# Nanobody changes against a Bacteroidota SRPBCC family protein

The nanobody covered a helical, glutamate-bearing stretch of its target, an SRPBCC family protein from Bacteroidota, along with neighbouring, largely nonpolar loops and a lysine on a strand.

Target sequence: MRKSTTQTISISVQYDMVFEYISNPLTQKEWAINFIKDVKKVDNSFIAITPFGEIPLAFKSDKEMGIIDIILGGGEPIPTRLIKNNGGCEYVFTLFQPKEMPDSVWENEGIPGLIEELKALKSILERK

Starting nanobody: EVQLVESGGGLVQAGGSLRLSCVASGITFRSKRAAWYRQPPGNERDWVATISIVGTRYADSVKGRFTVSRDNAKNTLYLQMNSLEPEDTATYYCWDFARMIWGQGTLVTVSS

Predicted complex (target, then binder):
């Protein structure tokens, strides 16, 4: 069984605005700062610029159900969910340890790195 | 090609100090997460310290004695190690999170 972490963050911004921001491939570079350097649009597709090269980036989302699945390189979806909470939202992000990442790095960089990215996301959205 | 090269290791008496350096080719440290790890003889590689855009973090065993810093203009990561103890004896490695690469390591030996 792969190691995983599920992190949540409360965002004091109304649901529609948060959903539109997170589900937009072009905004990922603003908050996913540990991995994505840039995103470019090529015709009707998106490419993430990463330290490992250019990787296809796609989203599978459903606004009514709060689904925002992130798909990098045609791999397994990274499941995230957005949940209404009165005038705000709860964002839920489940990340699985990459095969090549040592356990010590997962514990001390992978998990904390996700927490930092979610805090950046909150800060950006609450600033507008 | 990106490489990380550590330096500054050596033999030091307990209570002494050393400053380690890690030089990266490329842009690894300017806005990115980087870290120091160490591998004591016969043991697994352990986390020591991390620097990121939000600040610094330290393993409990080194808090107050070690300081991680970086110089983005020189693309260099540093580890200042004070009040060294024999338990700090290890090969120290630089880690670049974005590229998931290690440096070659620099040996630190702390004698009693």

All structures and binding outcomes were computed, and none came from experiment. Numbering runs sequentially along each chain, not by an antibody scheme. Each trial altered the working design, the best so far, and its changes were kept only where stated.

## Trial 1: F29→N, K32→P, V54→S

In CDR1, F29 had no steady contact and K32 grazed target I33; in CDR2, V54 rested on target E116. According to the prediction, the variant bound better than the starting nanobody, and it became the working design.

N29 reached target K37, P32 settled against target I33 and N34, and S54 hydrogen-bonded to target E116. A hydroxyl probably suited that carboxylate better than valine had, though no change was tested alone.

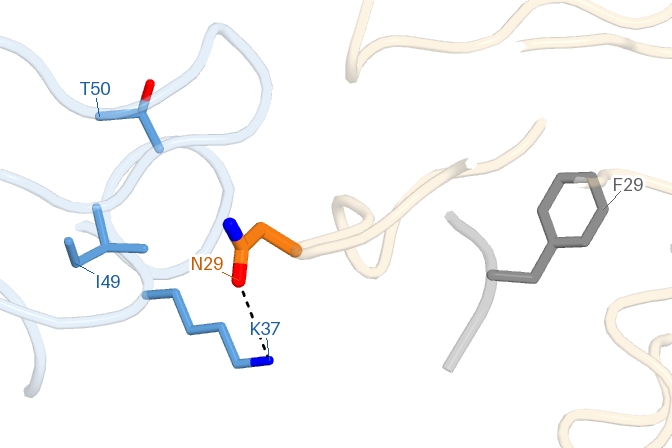
F29→N near target K37, I49 and T50, with the old binder laid onto the new pose (old side chain gray, new orange, target blue). Each close-up shows one of several predicted models, with close polar atoms joined by dashes; the text goes by what most predictions agree on, which may be fewer bonds.

## Trial 2: S31→T, R57→S, M100→H

S31 (CDR1) and R57 (CDR2) hydrogen-bonded to the target backbone at N34 and N108, respectively; M100 (CDR3) lay against target F52, P98 and M101. Computed binding was far weaker.

Both bonds disappeared, and H100 touched target E100 and M101 but left F52. Losing backbone anchors and nonpolar packing together probably explained the drop.

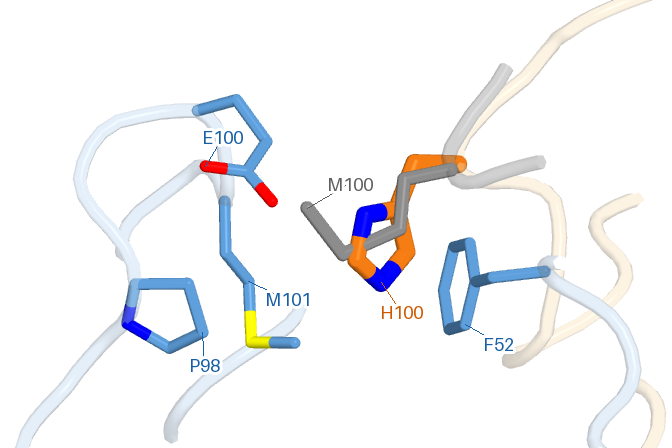
M100→H with target F52, P98, E100 and M101.

## Trial 3: F97→M, A98→S, R99→T

In CDR3, F97 contacted target M101 and E109, A98 met target P51, and R99 brushed that proline. Predicted binding held about steady, and the working design stayed.

M97 retained target E109, S98 retained target P51, and T99 grazed target F52. Broadly similar packing may explain the tolerance.

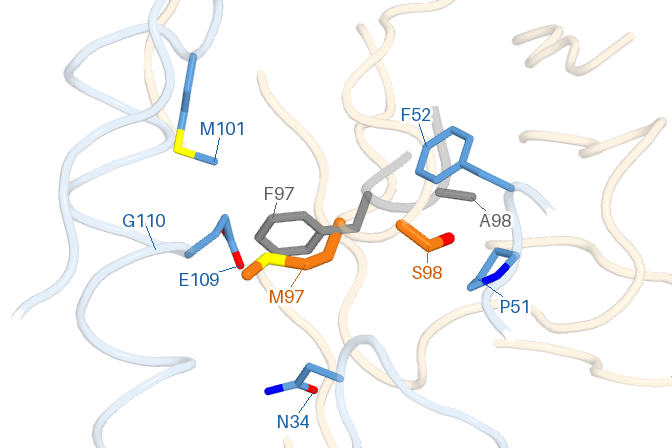
F97→M and A98→S with target P51, M101 and E109.

## Trial 4: N29→Q, S31→R, T50→Y

N29 touched target K37, S31 bonded to target N34's backbone, and T50 (CDR2) hydrogen-bonded to target E109. The takeaway was a large loss of predicted binding.

No reliable pose emerged. Tyrosine may have been too bulky for threonine's place beside the glutamate.

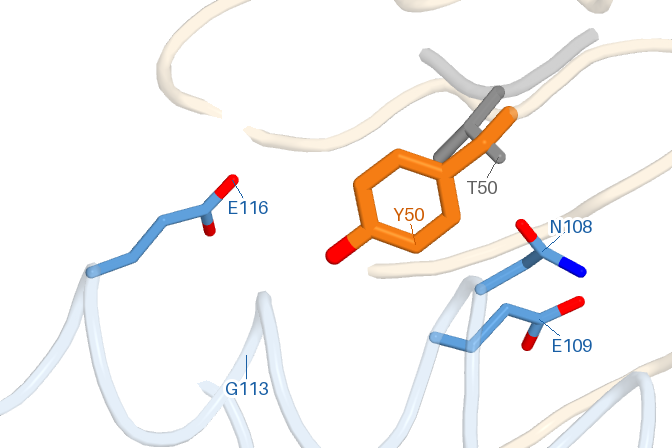
T50→Y with target N108, E109, G113 and E116.

## Trial 5: P32→M, F97→R

P32 sat against target I33 and N34, and F97 against target M101 and E109. Carrying both changes, the binder was predicted to be severely impaired.

Its placement was uncertain, so contacts offered no explanation. Trading two rings for flexible chains perhaps loosened the fit.

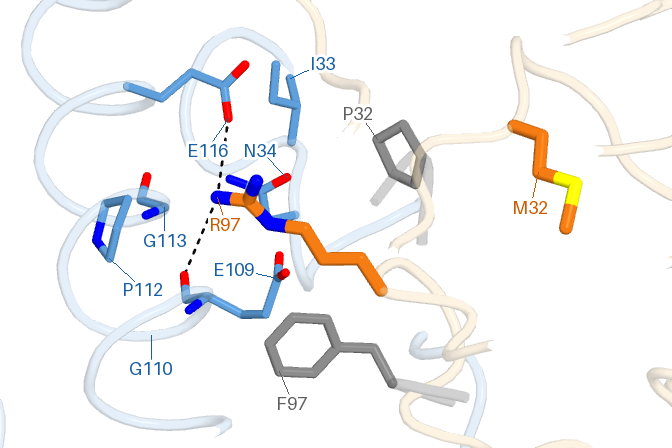
F97→R and P32→M with target I33, N34 and E109.

## Trial 6: F97→H, R99→Y, M100→R

F97 touched target M101 and E109, R99 skimmed target P51, and M100 covered target F52, P98 and M101. The prediction had this variant binding better, and all three changes were kept.

H97 and R100 preserved their predecessors' contacts, while Y99 leaned on target P51 and hydrogen-bonded to target K37. Replacing a positive charge near that lysine plausibly helped.

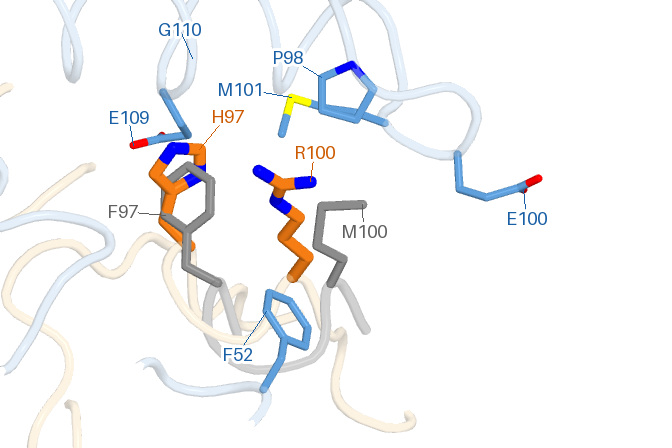
M100→R and F97→H with target F52, P98, M101 and E109.

## Trial 7: R33→L, T50→V, I53→V

R33 (CDR1) formed salt bridges with target E109 and E116, T50 bonded to target E109, and I53 (CDR2) contacted target I33 and E116. The computation gave much weaker binding.

The complex could not be placed confidently. Leucine and valine presumably left the glutamates short of polar partners.

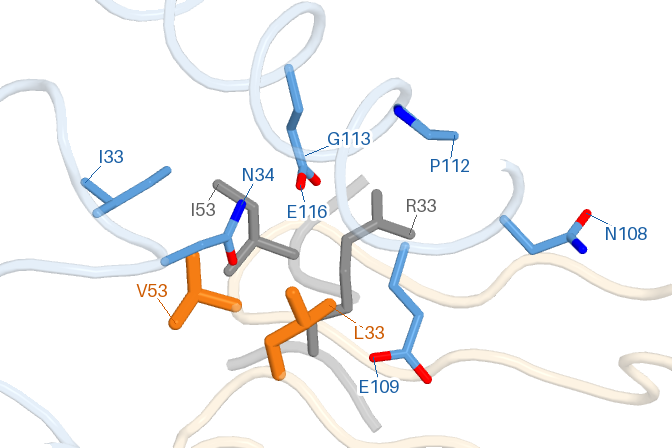
R33→L and I53→V with target I33, E109 and E116.

## Trial 8: A35→K, I53→R, R100→F

A35 (CDR1) grazed target E109, I53 met target I33 and E116, and R100 covered target F52, P98 and M101. Modelled binding deteriorated sharply.

No dependable pose resulted. Long cationic side chains may have crowded the interface despite complementing its charge.

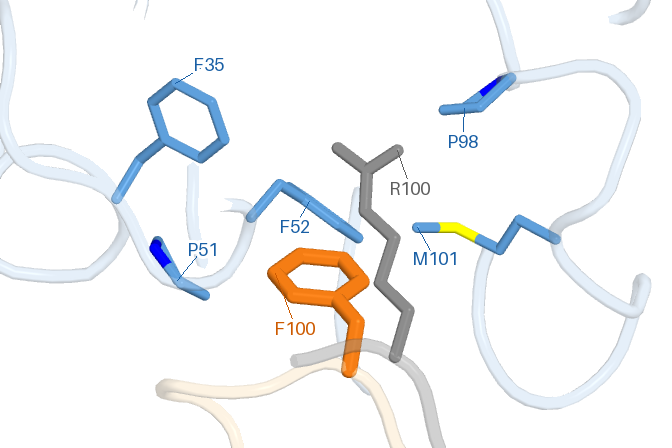
R100→F with target F52, P98 and M101.

## Trial 9: A34→M, Y99→D

A34 (CDR1) lacked steady target contact; Y99 bonded to target K37 and touched target P51. The predicted result was improved binding, and both changes entered the working design.

D99 formed a salt bridge with target K37, while H97 and R100 gained hydrogen bonds to the target backbone at E109 and N34, respectively. Charge pairing was a likely contributor, though M34, still without steady contact, could have acted indirectly.

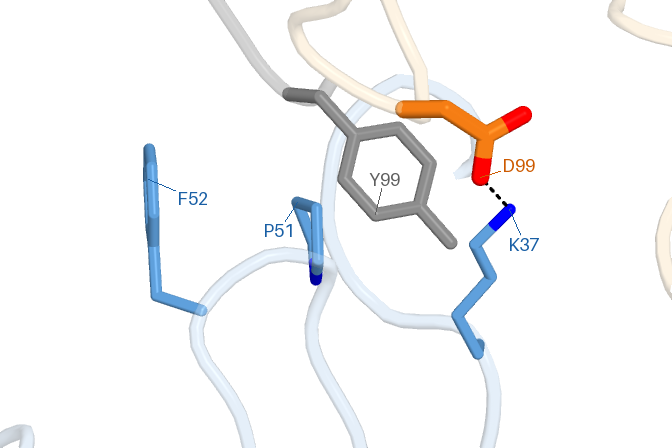
Y99→D with target K37, P51 and F52.

## Trial 10: A35→G, S52→R, A98→T

A35 brushed target E109, S52 (CDR2) hydrogen-bonded to target E116, and A98 touched target N34. With these changes, expected binding fell far below the working design's.

The pose was unresolved. Arginine possibly could not fit where serine had met the glutamate.

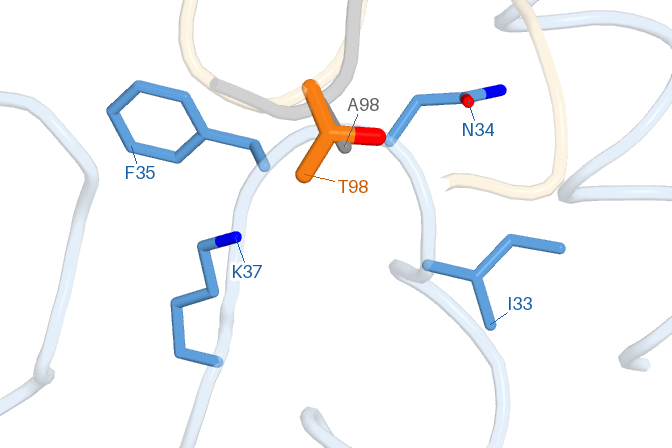
A98→T near target I33, N34, F35 and K37, with the variant laid onto the earlier design's pose.

## Trial 11: R33→G, R57→T

R33 bridged target E109 and E116 and bonded to target N108's backbone; R57 now only skimmed target P112. According to the prediction, the variant bound far worse.

No trustworthy arrangement appeared. Removing the bridging arginine seemed the likelier cause, given how little R57 touched.

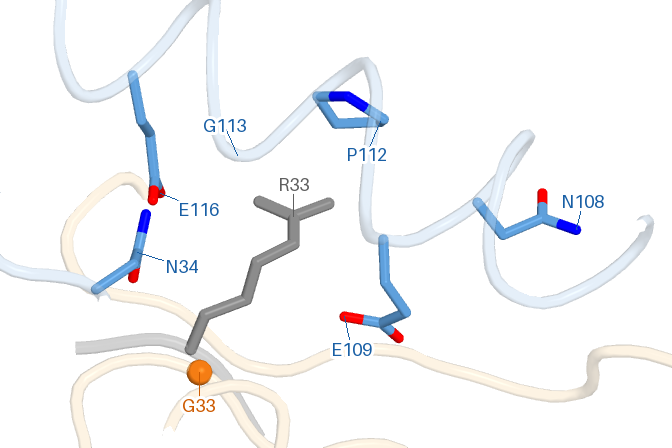
R33→G with target N108, E109 and E116.

## Trial 12: R33→S, I53→L, R57→S

R33 paired with target E109 and E116, I53 rested on the latter, and R57 grazed target P112. Much weaker binding was computed.

The binder had no convincing placement. Serine, although polar, probably lacked the reach and charge to replace R33.

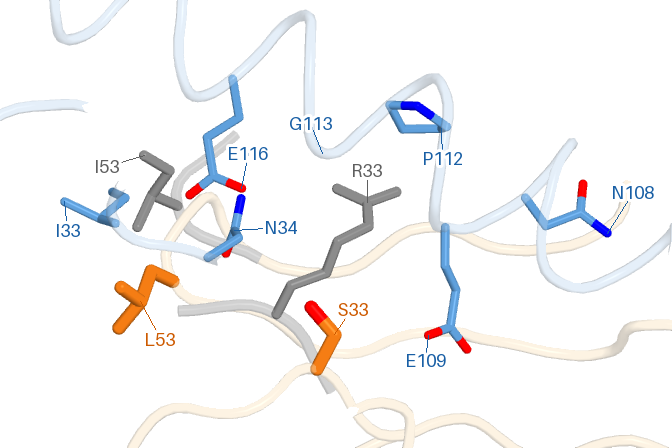
R33→S and I53→L with target E109, P112 and E116.

## Trial 13: I53→V, S54→T, R57→K

I53 touched target E116, S54 hydrogen-bonded to it, and R57 brushed target P112. Modelled binding stayed roughly level, and the changes were not kept.

V53's backbone and T54 both bonded to target E116, while K57 made no steady contact. These conservative swaps apparently preserved the chemistry around the glutamate.

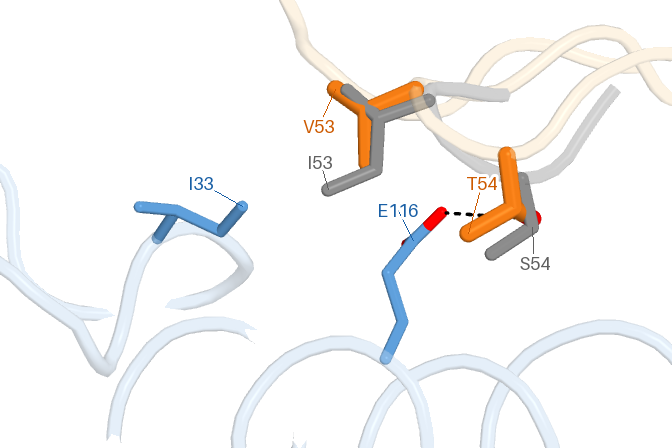
I53→V and S54→T with target I33 and E116.

## Trial 14: P32→I, S52→L, R100→P

P32 touched target I33, S52 bonded to target E116, and R100 engaged target N34, P51 and F52. The upshot was a steep decline in predicted binding.

No pose was reliable. Leucine's lack of a hydroxyl, or proline's constraint on CDR3, might have been responsible.

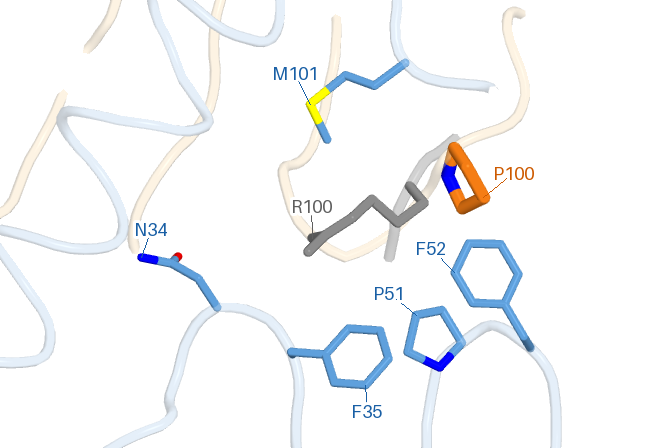
R100→P near target N34, P51 and F52, with the variant laid onto the earlier design's pose.

## Trial 15: R33→N, D99→Q

R33 formed salt bridges with target E109 and E116, as D99 did with target K37. Carrying these neutral amides, the binder was expected to bind far less well.

N33 hydrogen-bonded to target N34 and E116, and Q99 merely grazed target P51. Hydrogen bonds seemingly could not replace the lost charge pairs.

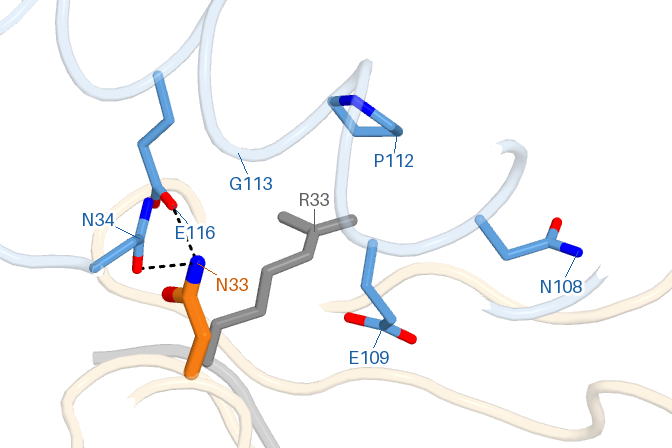
R33→N with target N34, E109 and E116.

## Trial 16: R57→K, D99→Y, R100→M

R57 skimmed target P112, D99 paired with target K37, and R100 bonded to target N34's backbone. The prediction placed this variant's binding below the working design's.

Y99 hydrogen-bonded to target K37, and M100 lay against target F52, P98 and M101. That probably failed to offset losing the salt bridge and the bonds from H97 and R100 to the target backbone.

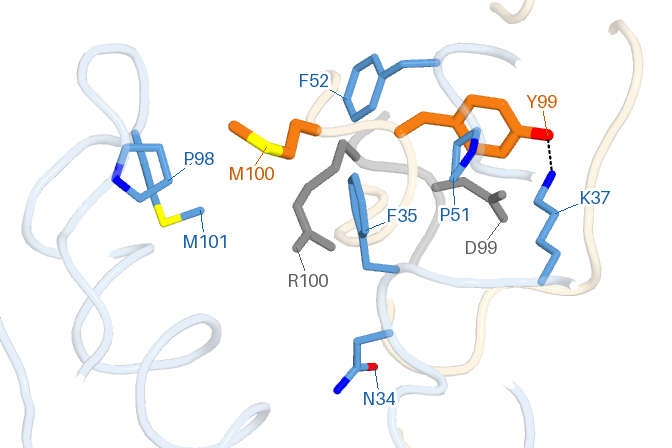
R100→M and D99→Y with target N34, K37 and F52.

## Trial 17: R33→S, A35→K, S54→T

R33 spanned target E109 and E116; A35 grazed the former and S54 bonded to the latter. Computed binding weakened greatly.

The pose was too uncertain to read. A nearby lysine apparently could not stand in for R33.

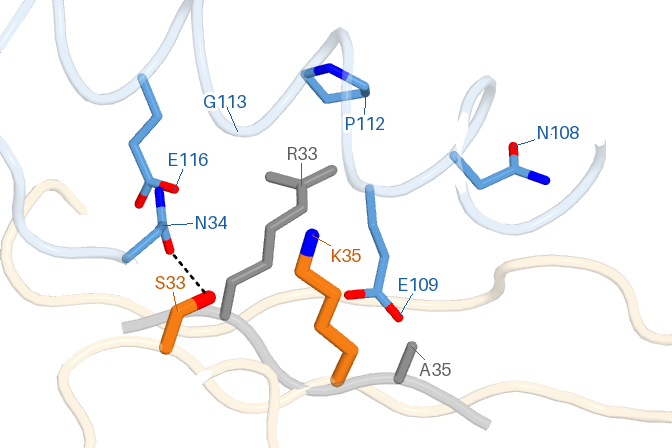
R33→S and A35→K with target N108, E109 and E116.

## Trial 18: I53→V, D99→Y, R100→L

I53 touched target E116, D99 paired with target K37, and R100 contacted target N34, P51 and F52. Predicted binding deteriorated against the working design.

V53 kept target E116, but Y99 met only target P51, and L100 only target F52. As in trial 16, lost polar contacts in CDR3 were the likely cost.

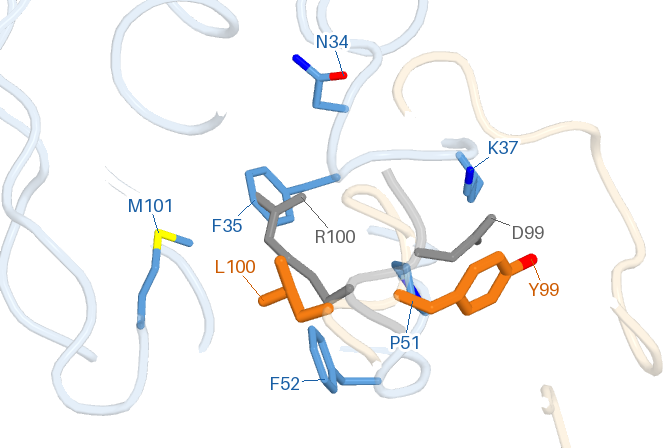
R100→L and D99→Y with target N34, K37, P51 and F52.

## The design with F29→N, K32→P, A34→M, V54→S, F97→H, R99→D and M100→R

The best design combined trials 1, 6 and 9. It had a confidently modelled interface and was predicted to bind far better than the start.

Final sequence: EVQLVESGGGLVQAGGSLRLSCVASGITNRSPRMAWYRQPPGNERDWVATISISGTRYADSVKGRFTVSRDNAKNTLYLQMNSLEPEDTATYYCWDHADRIWGQGTLVTVSS

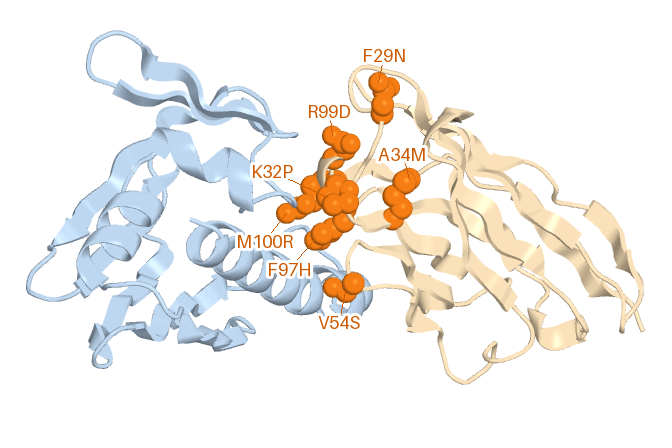
The final complex, with the target pale blue, the binder pale orange and side chains differing from the start as orange spheres.

## What this target wants from a binder

The predictions favored surrounding target E109 and E116 with complementary binder groups: R33 between them, hydroxyls from Y37 and T50 at the first, and small hydroxyl side chains at 52 and 54 at the second. Binder W47, W95 and W102 covered the target helix but, like Y37, were never varied.

In CDR3, they favored aspartate at 99 opposite target K37, with H97 and R100 combining packing and hydrogen bonds to the target backbone. Conservative swaps at binder 53, 54 and 57 were tolerated together.

The predictions disfavored variants that removed R33 or D99, or put bulky side chains at binder 35, 50 or 52. Because every trial combined changes, these preferences for individual positions remain inferences.